The target is glyoxalase from Streptomyces griseochromogenes.

Target sequence: MAILKTYARLWSEDLDKALPPLVELVGADPHLRFEFEDVEVGAIGDFLVIAGTADAAARLPRGTTTVIVSDLDQVQTVLTSHGAEVTFGPAQGPTGSYLFARHADGSEVEYVQWKPELEAQIIM

Starting binder sequence: SENLENKTIEELLEMFGGLAMRARAASGEKMNAVKIVRLGNELAKTGDEKIAEEILEELKKYLSEEDYERAKRVVYMLMKKAREQ

All interfaces are computer models, and the effects on binding are predicted from them rather than measured.

## Trial 1: E14F

E14F puts an aromatic ring on binder helix 1, where the glutamate rests against target G93 and P94. Predicted affinity is lower, so the starting sequence remains the working design. The phenylalanine keeps both contacts and also reaches target F36, so lost contacts do not explain the result; the ring may be too bulky here.

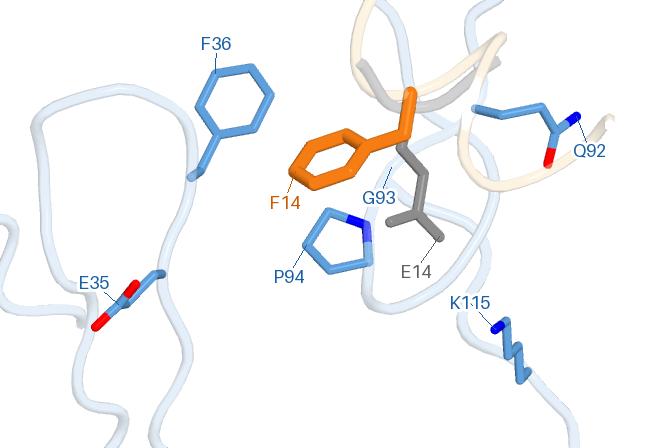
E14F is shown with the old side chain in gray, the new one in orange, and target residues including F36, G93 and P94 in blue. Only one of the repeated predictions is pictured each time, with dashes for its possible hydrogen bonds; the text goes by what most predictions agree on, which may be fewer bonds.

## Trial 2: E10L+M21L+R24P

On helix 1, E10 forms a salt bridge with target K115, and M21 nestles among target F36, L60, P61, F88 and Y98. Binder R24 hydrogen-bonds to the target's T87 backbone and lies against F88. E10L+M21L+R24P is predicted to impair binding severely and is discarded. The model cannot place this variant reliably. Proline may disrupt the helix, although its effect is not isolated.

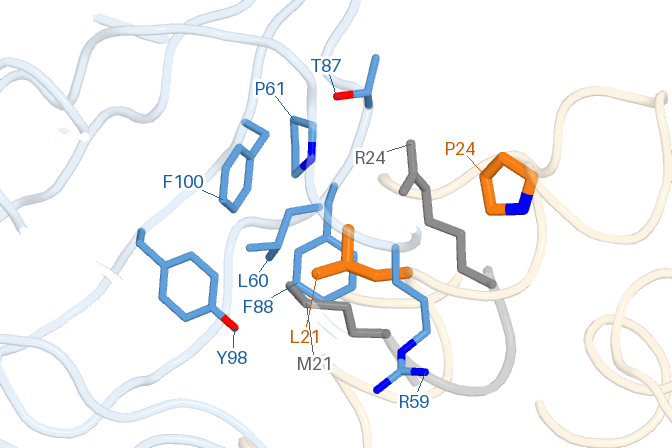
M21L and R24P appear with target L60, P61, T87, F88 and Y98.

## Trial 3: E14V+L19M+R24Y

These helix 1 mutations replace E14, beside target G93 and P94; L19, which grazes target E37; and R24, at target T87 and F88. The combination is expected to enhance affinity and becomes the working design. V14 meets target F36, Q92 and G93, while M19 stays peripheral. Y24 retains both earlier interactions and adds packing against target T87. Better packing at 14 or 24 may outweigh a new approach of binder E29 to the like-charged target E108.

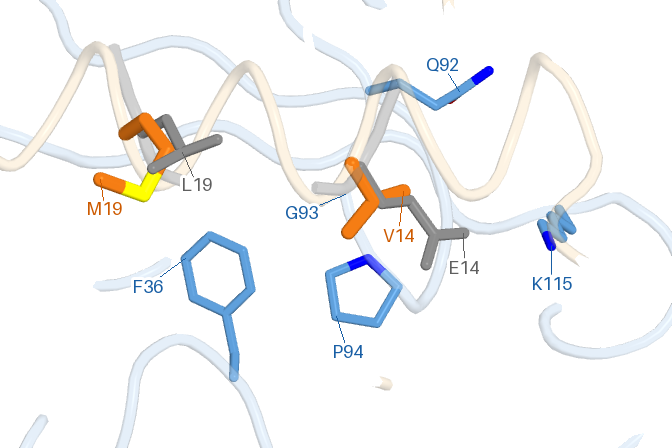
E14V and L19M are shown with target F36, Q92, G93 and P94.

## Trial 4: V14A+G17V+K50E

V14A trims the side chain facing target F36, Q92 and G93, while G17V enlarges a helix 1 residue that skims target F88 and Y98. K50E reverses a helix 3 charge with no stable target partner. Predicted affinity is much lower, and the set is dropped. No reliable binding arrangement emerges, so crowding at 17 and lost packing at 14 are only conjectures.

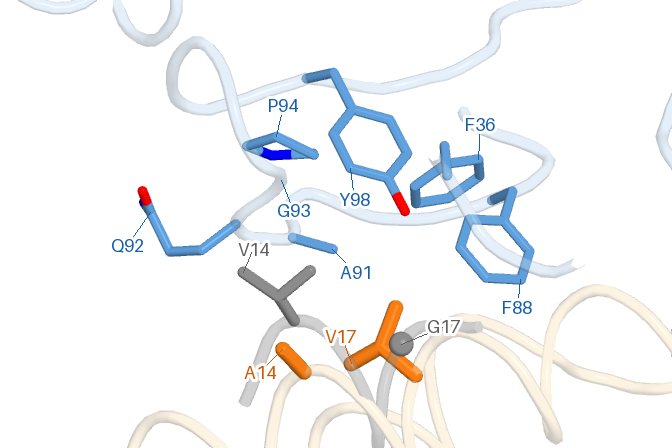
V14A and G17V appear with target F36, F88, Q92 and Y98.

## Trial 5: A20F+A33V+V34Q

Binder A20 on helix 1 and A33 on helix 2 both touch target F88, and binder V34 touches target V86. A20F+A33V+V34Q is predicted to weaken binding greatly and is not kept. F20 and V33 still meet F88, but Q34 has no lasting contact. Binder V37 shifts from target F88 to G89, and binder E29 loses its salt bridge to target R102, suggesting that the added bulk displaces the binder.

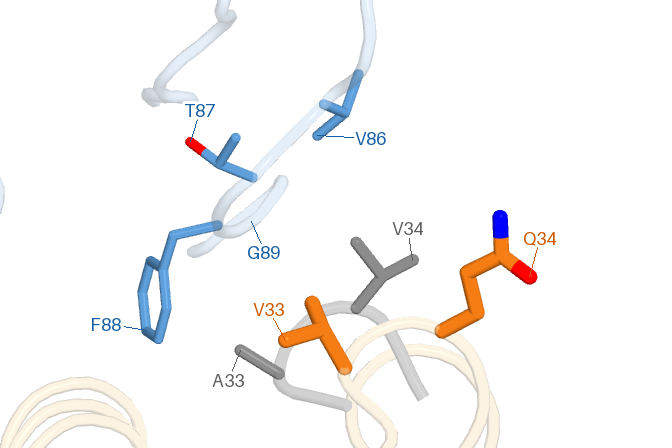
A33V and V34Q are shown with target V86, T87, F88 and G89.

## Trial 6: V14F+Y24F+N41Q

This trial alters V14, against target F36, Q92 and G93; Y24, against target T87 and F88; and helix 2 residue N41, just within reach of target P90. It is expected to reduce affinity sharply, so the working design stands. F24 gains target P61 but loses its hydrogen bond, while Q41 forms one to the P90 backbone. F14 touches only target G93 and P94. Either new phenylalanine could be responsible.

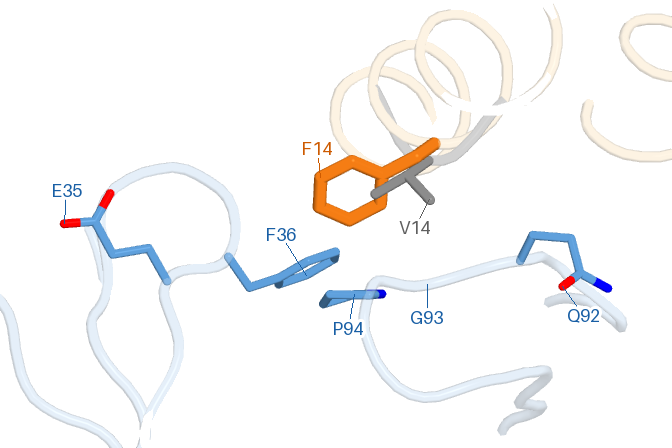
V14F appears with target F36, Q92, G93 and P94.

## Trial 7: L13Q+M21L+V34I

Binder L13, on helix 1, brushes target Q92, M21 occupies the hydrophobic patch around target F88, and V34 meets target V86. L13Q+M21L+V34I is predicted to impair binding markedly and is set aside. L21 gains target F100 but loses F36, L60 and Y98, and Q13 and I34 make only glancing contacts. Leucine may lack methionine's reach, a loss apparently not offset by new polar links from binder R22 and D67 to target E37 and R59, respectively.

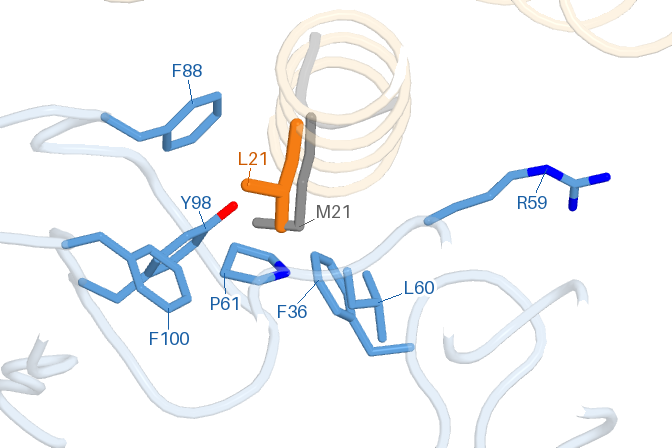
M21L is shown with target F36, L60, P61, F88, Y98 and F100.

## Trial 8: A33H

A33H enlarges the helix 2 alanine that sits against target F88. Predicted affinity is far lower, and alanine stays. The histidine packs against target T87 and F88 and hydrogen-bonds to the backbone at T87 and G89, yet binder V34 parts from target V86. A larger residue here probably props helix 2 away from the target strand.

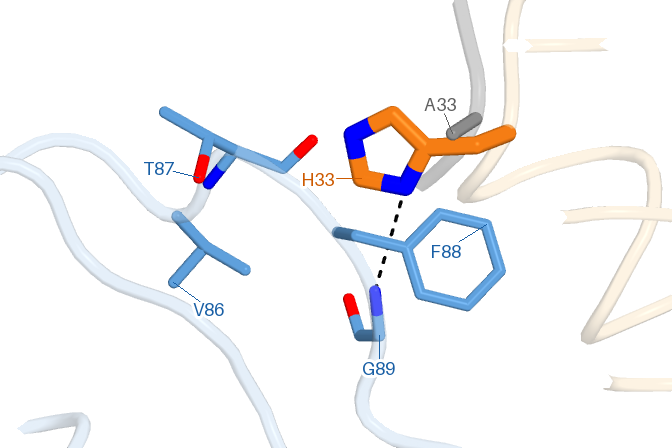
A33H appears with target V86, T87, F88 and G89.

## Trial 9: R38A

R38A removes a helix 2 arginine that has no persistent contact with the target. The mutation is predicted to strengthen binding and joins the working design. The alanine has no such contact either, so the interface contacts leave the gain unexplained.

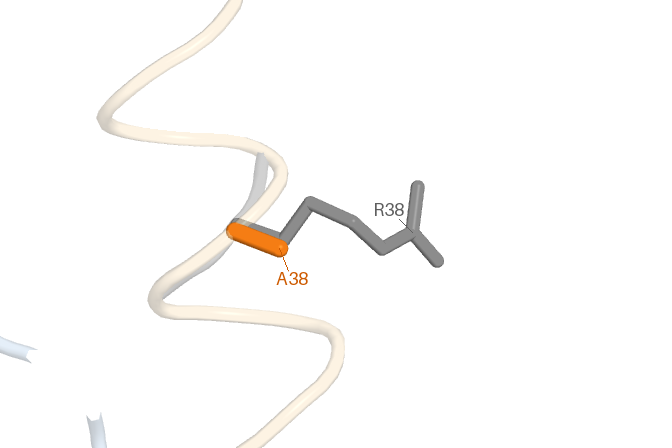
R38A is shown with no target residue near enough to draw.

## Trial 10: V14S

V14S substitutes a small polar residue for the valine, which now lies against target F36, Q92, G93 and P94. This is expected to reduce affinity substantially, and valine is retained. Serine touches only G93, suggesting that the site needs more nonpolar surface than it offers.

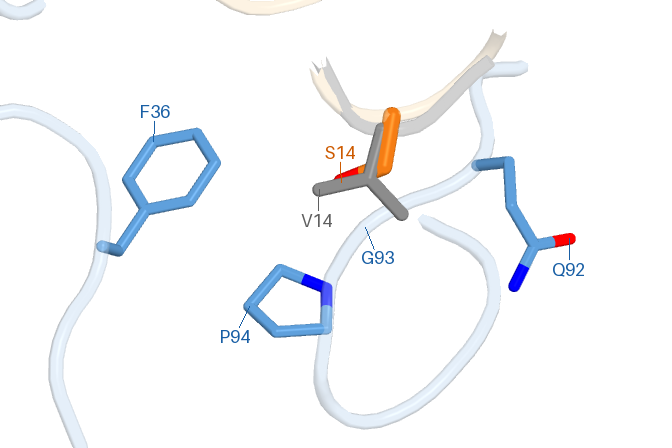
V14S appears with target F36, Q92, G93 and P94.

## Trial 11: L13V+R22E+E29D

Binder L13 rests on target Q92, R22 on helix 1 forms salt bridges with target E37 and D38, and loop residue E29 pairs with target R102. L13V+R22E+E29D is predicted to weaken binding severely and is rejected. V13 keeps its contact, but E22 now faces two acidic residues, and the shorter D29 loses its partner. Disrupted charge pairing is the likely cause.

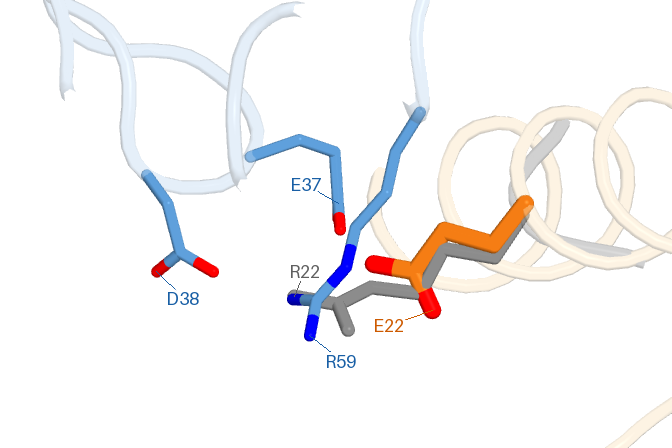
R22E is shown with target E37, D38 and R59.

## Trial 12: A20V+M21F+V37Y

Binder A20, M21 and V37 converge on target F88, with V37 also touching target A91 from helix 2. With A20V+M21F+V37Y, predicted affinity is much lower, and the working design is unchanged. V20 still meets F88, but F21 exchanges target F36 and Y98 for F100. Y37 leaves F88, gaining target P90 and a hydrogen bond to the Q92 backbone. Together, the larger side chains may overfill the space around F88.

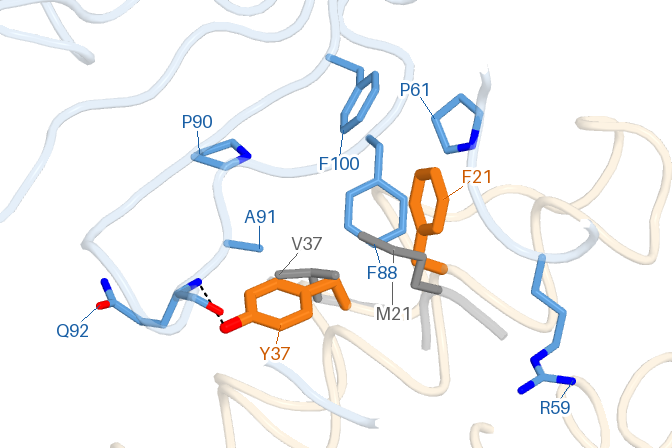
M21F and V37Y appear with target P61, F88, P90, Q92 and F100.

## Trial 13: Y24R

Y24R restores the original arginine in place of the tyrosine lying on target T87 and F88. Predicted affinity is essentially unchanged, and tyrosine stays. Arginine loses that packing and approaches the like-charged target R102, but preserves the hydrogen bond to the T87 backbone, which may matter more than the ring.

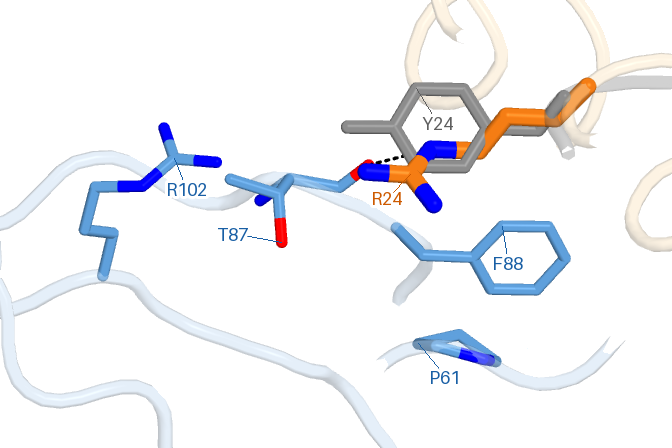
Y24R is shown with target T87, F88 and R102.

## Trial 14: V14Y

V14Y introduces a large ring where valine contacts target F36, Q92, G93 and P94. It is predicted to impair binding greatly and is not adopted. Tyrosine keeps all these partners except Q92. As with phenylalanine, the ring probably fits poorly so close to the target backbone.

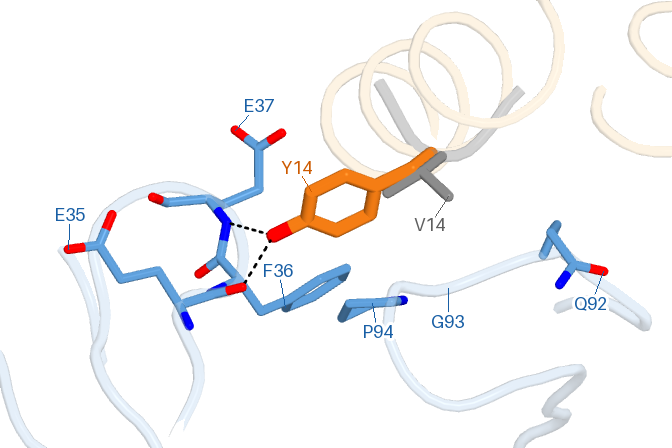
V14Y appears with target F36, Q92, G93 and P94.

## Trial 15: R70M

R70M replaces a helix 4 arginine in marginal contact with target E37. The mutation is expected to leave affinity about the same and is not carried forward. Methionine makes no sustained contact, which suggests that this position contributes little.

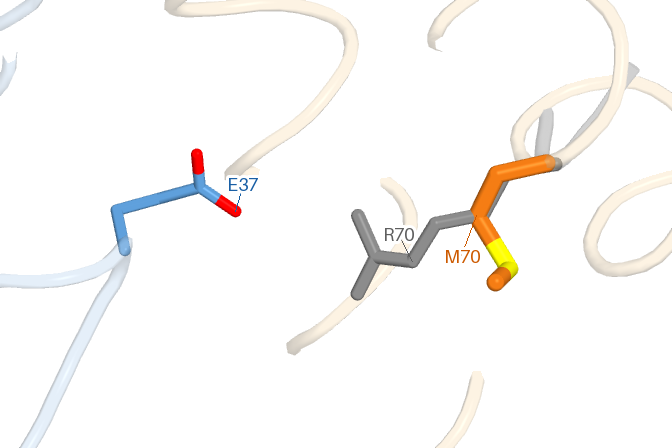
R70M is shown with target E37.

## Trial 16: Y24H+A25V+K45E

On helix 1, Y24 engages target T87 and F88, and A25 touches target R59; K45 on helix 2 has no regular target partner. Y24H+A25V+K45E is predicted to improve binding and enters the working design. H24 preserves the hydrogen bond and packing, V25 extends from R59 to target L60 and P61, and E45 remains unengaged. The wider hydrophobic contact at 25 is a plausible cause, though it is not tested alone.

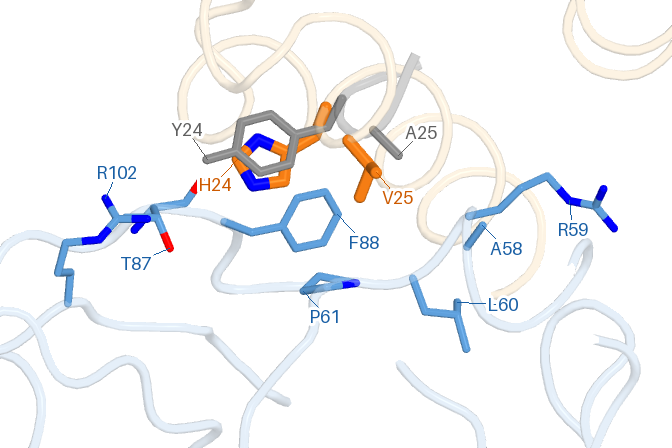
Y24H and A25V appear with target R59, L60, P61, T87 and F88.

## The final design and the target's preferences

The best design carries E14V+L19M+R24H+A25V+R38A+K45E. Its predicted affinity is far higher than that of the starting binder, and its interface is modelled with confidence.

Final binder sequence: SENLENKTIEELLVMFGGMAMRAHVASGEKMNAVKIVALGNELAETGDEKIAEEILEELKKYLSEEDYERAKRVVYMLMKKAREQ

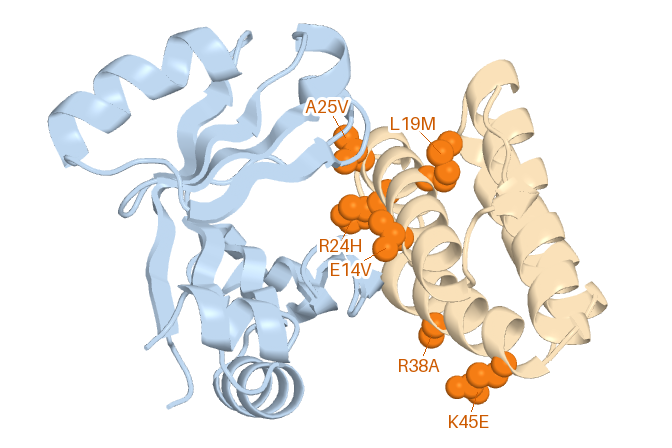
The final complex is shown with the target in pale blue, the binder in pale orange, and side chains that differ from the start as orange spheres.

The predictions favor a binder whose first two helices enclose target F88 with modestly sized nonpolar residues: alanine at 20 and 33, valine at 37, and a flexible methionine at 21 that also reaches target F36, L60, P61 and Y98. Valines at 14, 25 and 34 extend this surface toward target G93, P61 and V86, respectively. Position 24 accepts arginine, tyrosine or histidine, each able to hydrogen-bond to the target's T87 backbone. Around this core, the favored charges are complementary, pairing binder E10 with target K115, binder R22 with target E37 and D38, and binder E29 with target R102.

Single mutations argue against aromatic residues or serine at 14 and histidine at 33. Less directly, combined mutations argue against proline at 24, added bulk at 17, 20 or 37, replacing M21, and reversing the charge at 22. Overall, the predictions favor preserving the close fit around target F88 over gaining hydrogen bonds at its expense.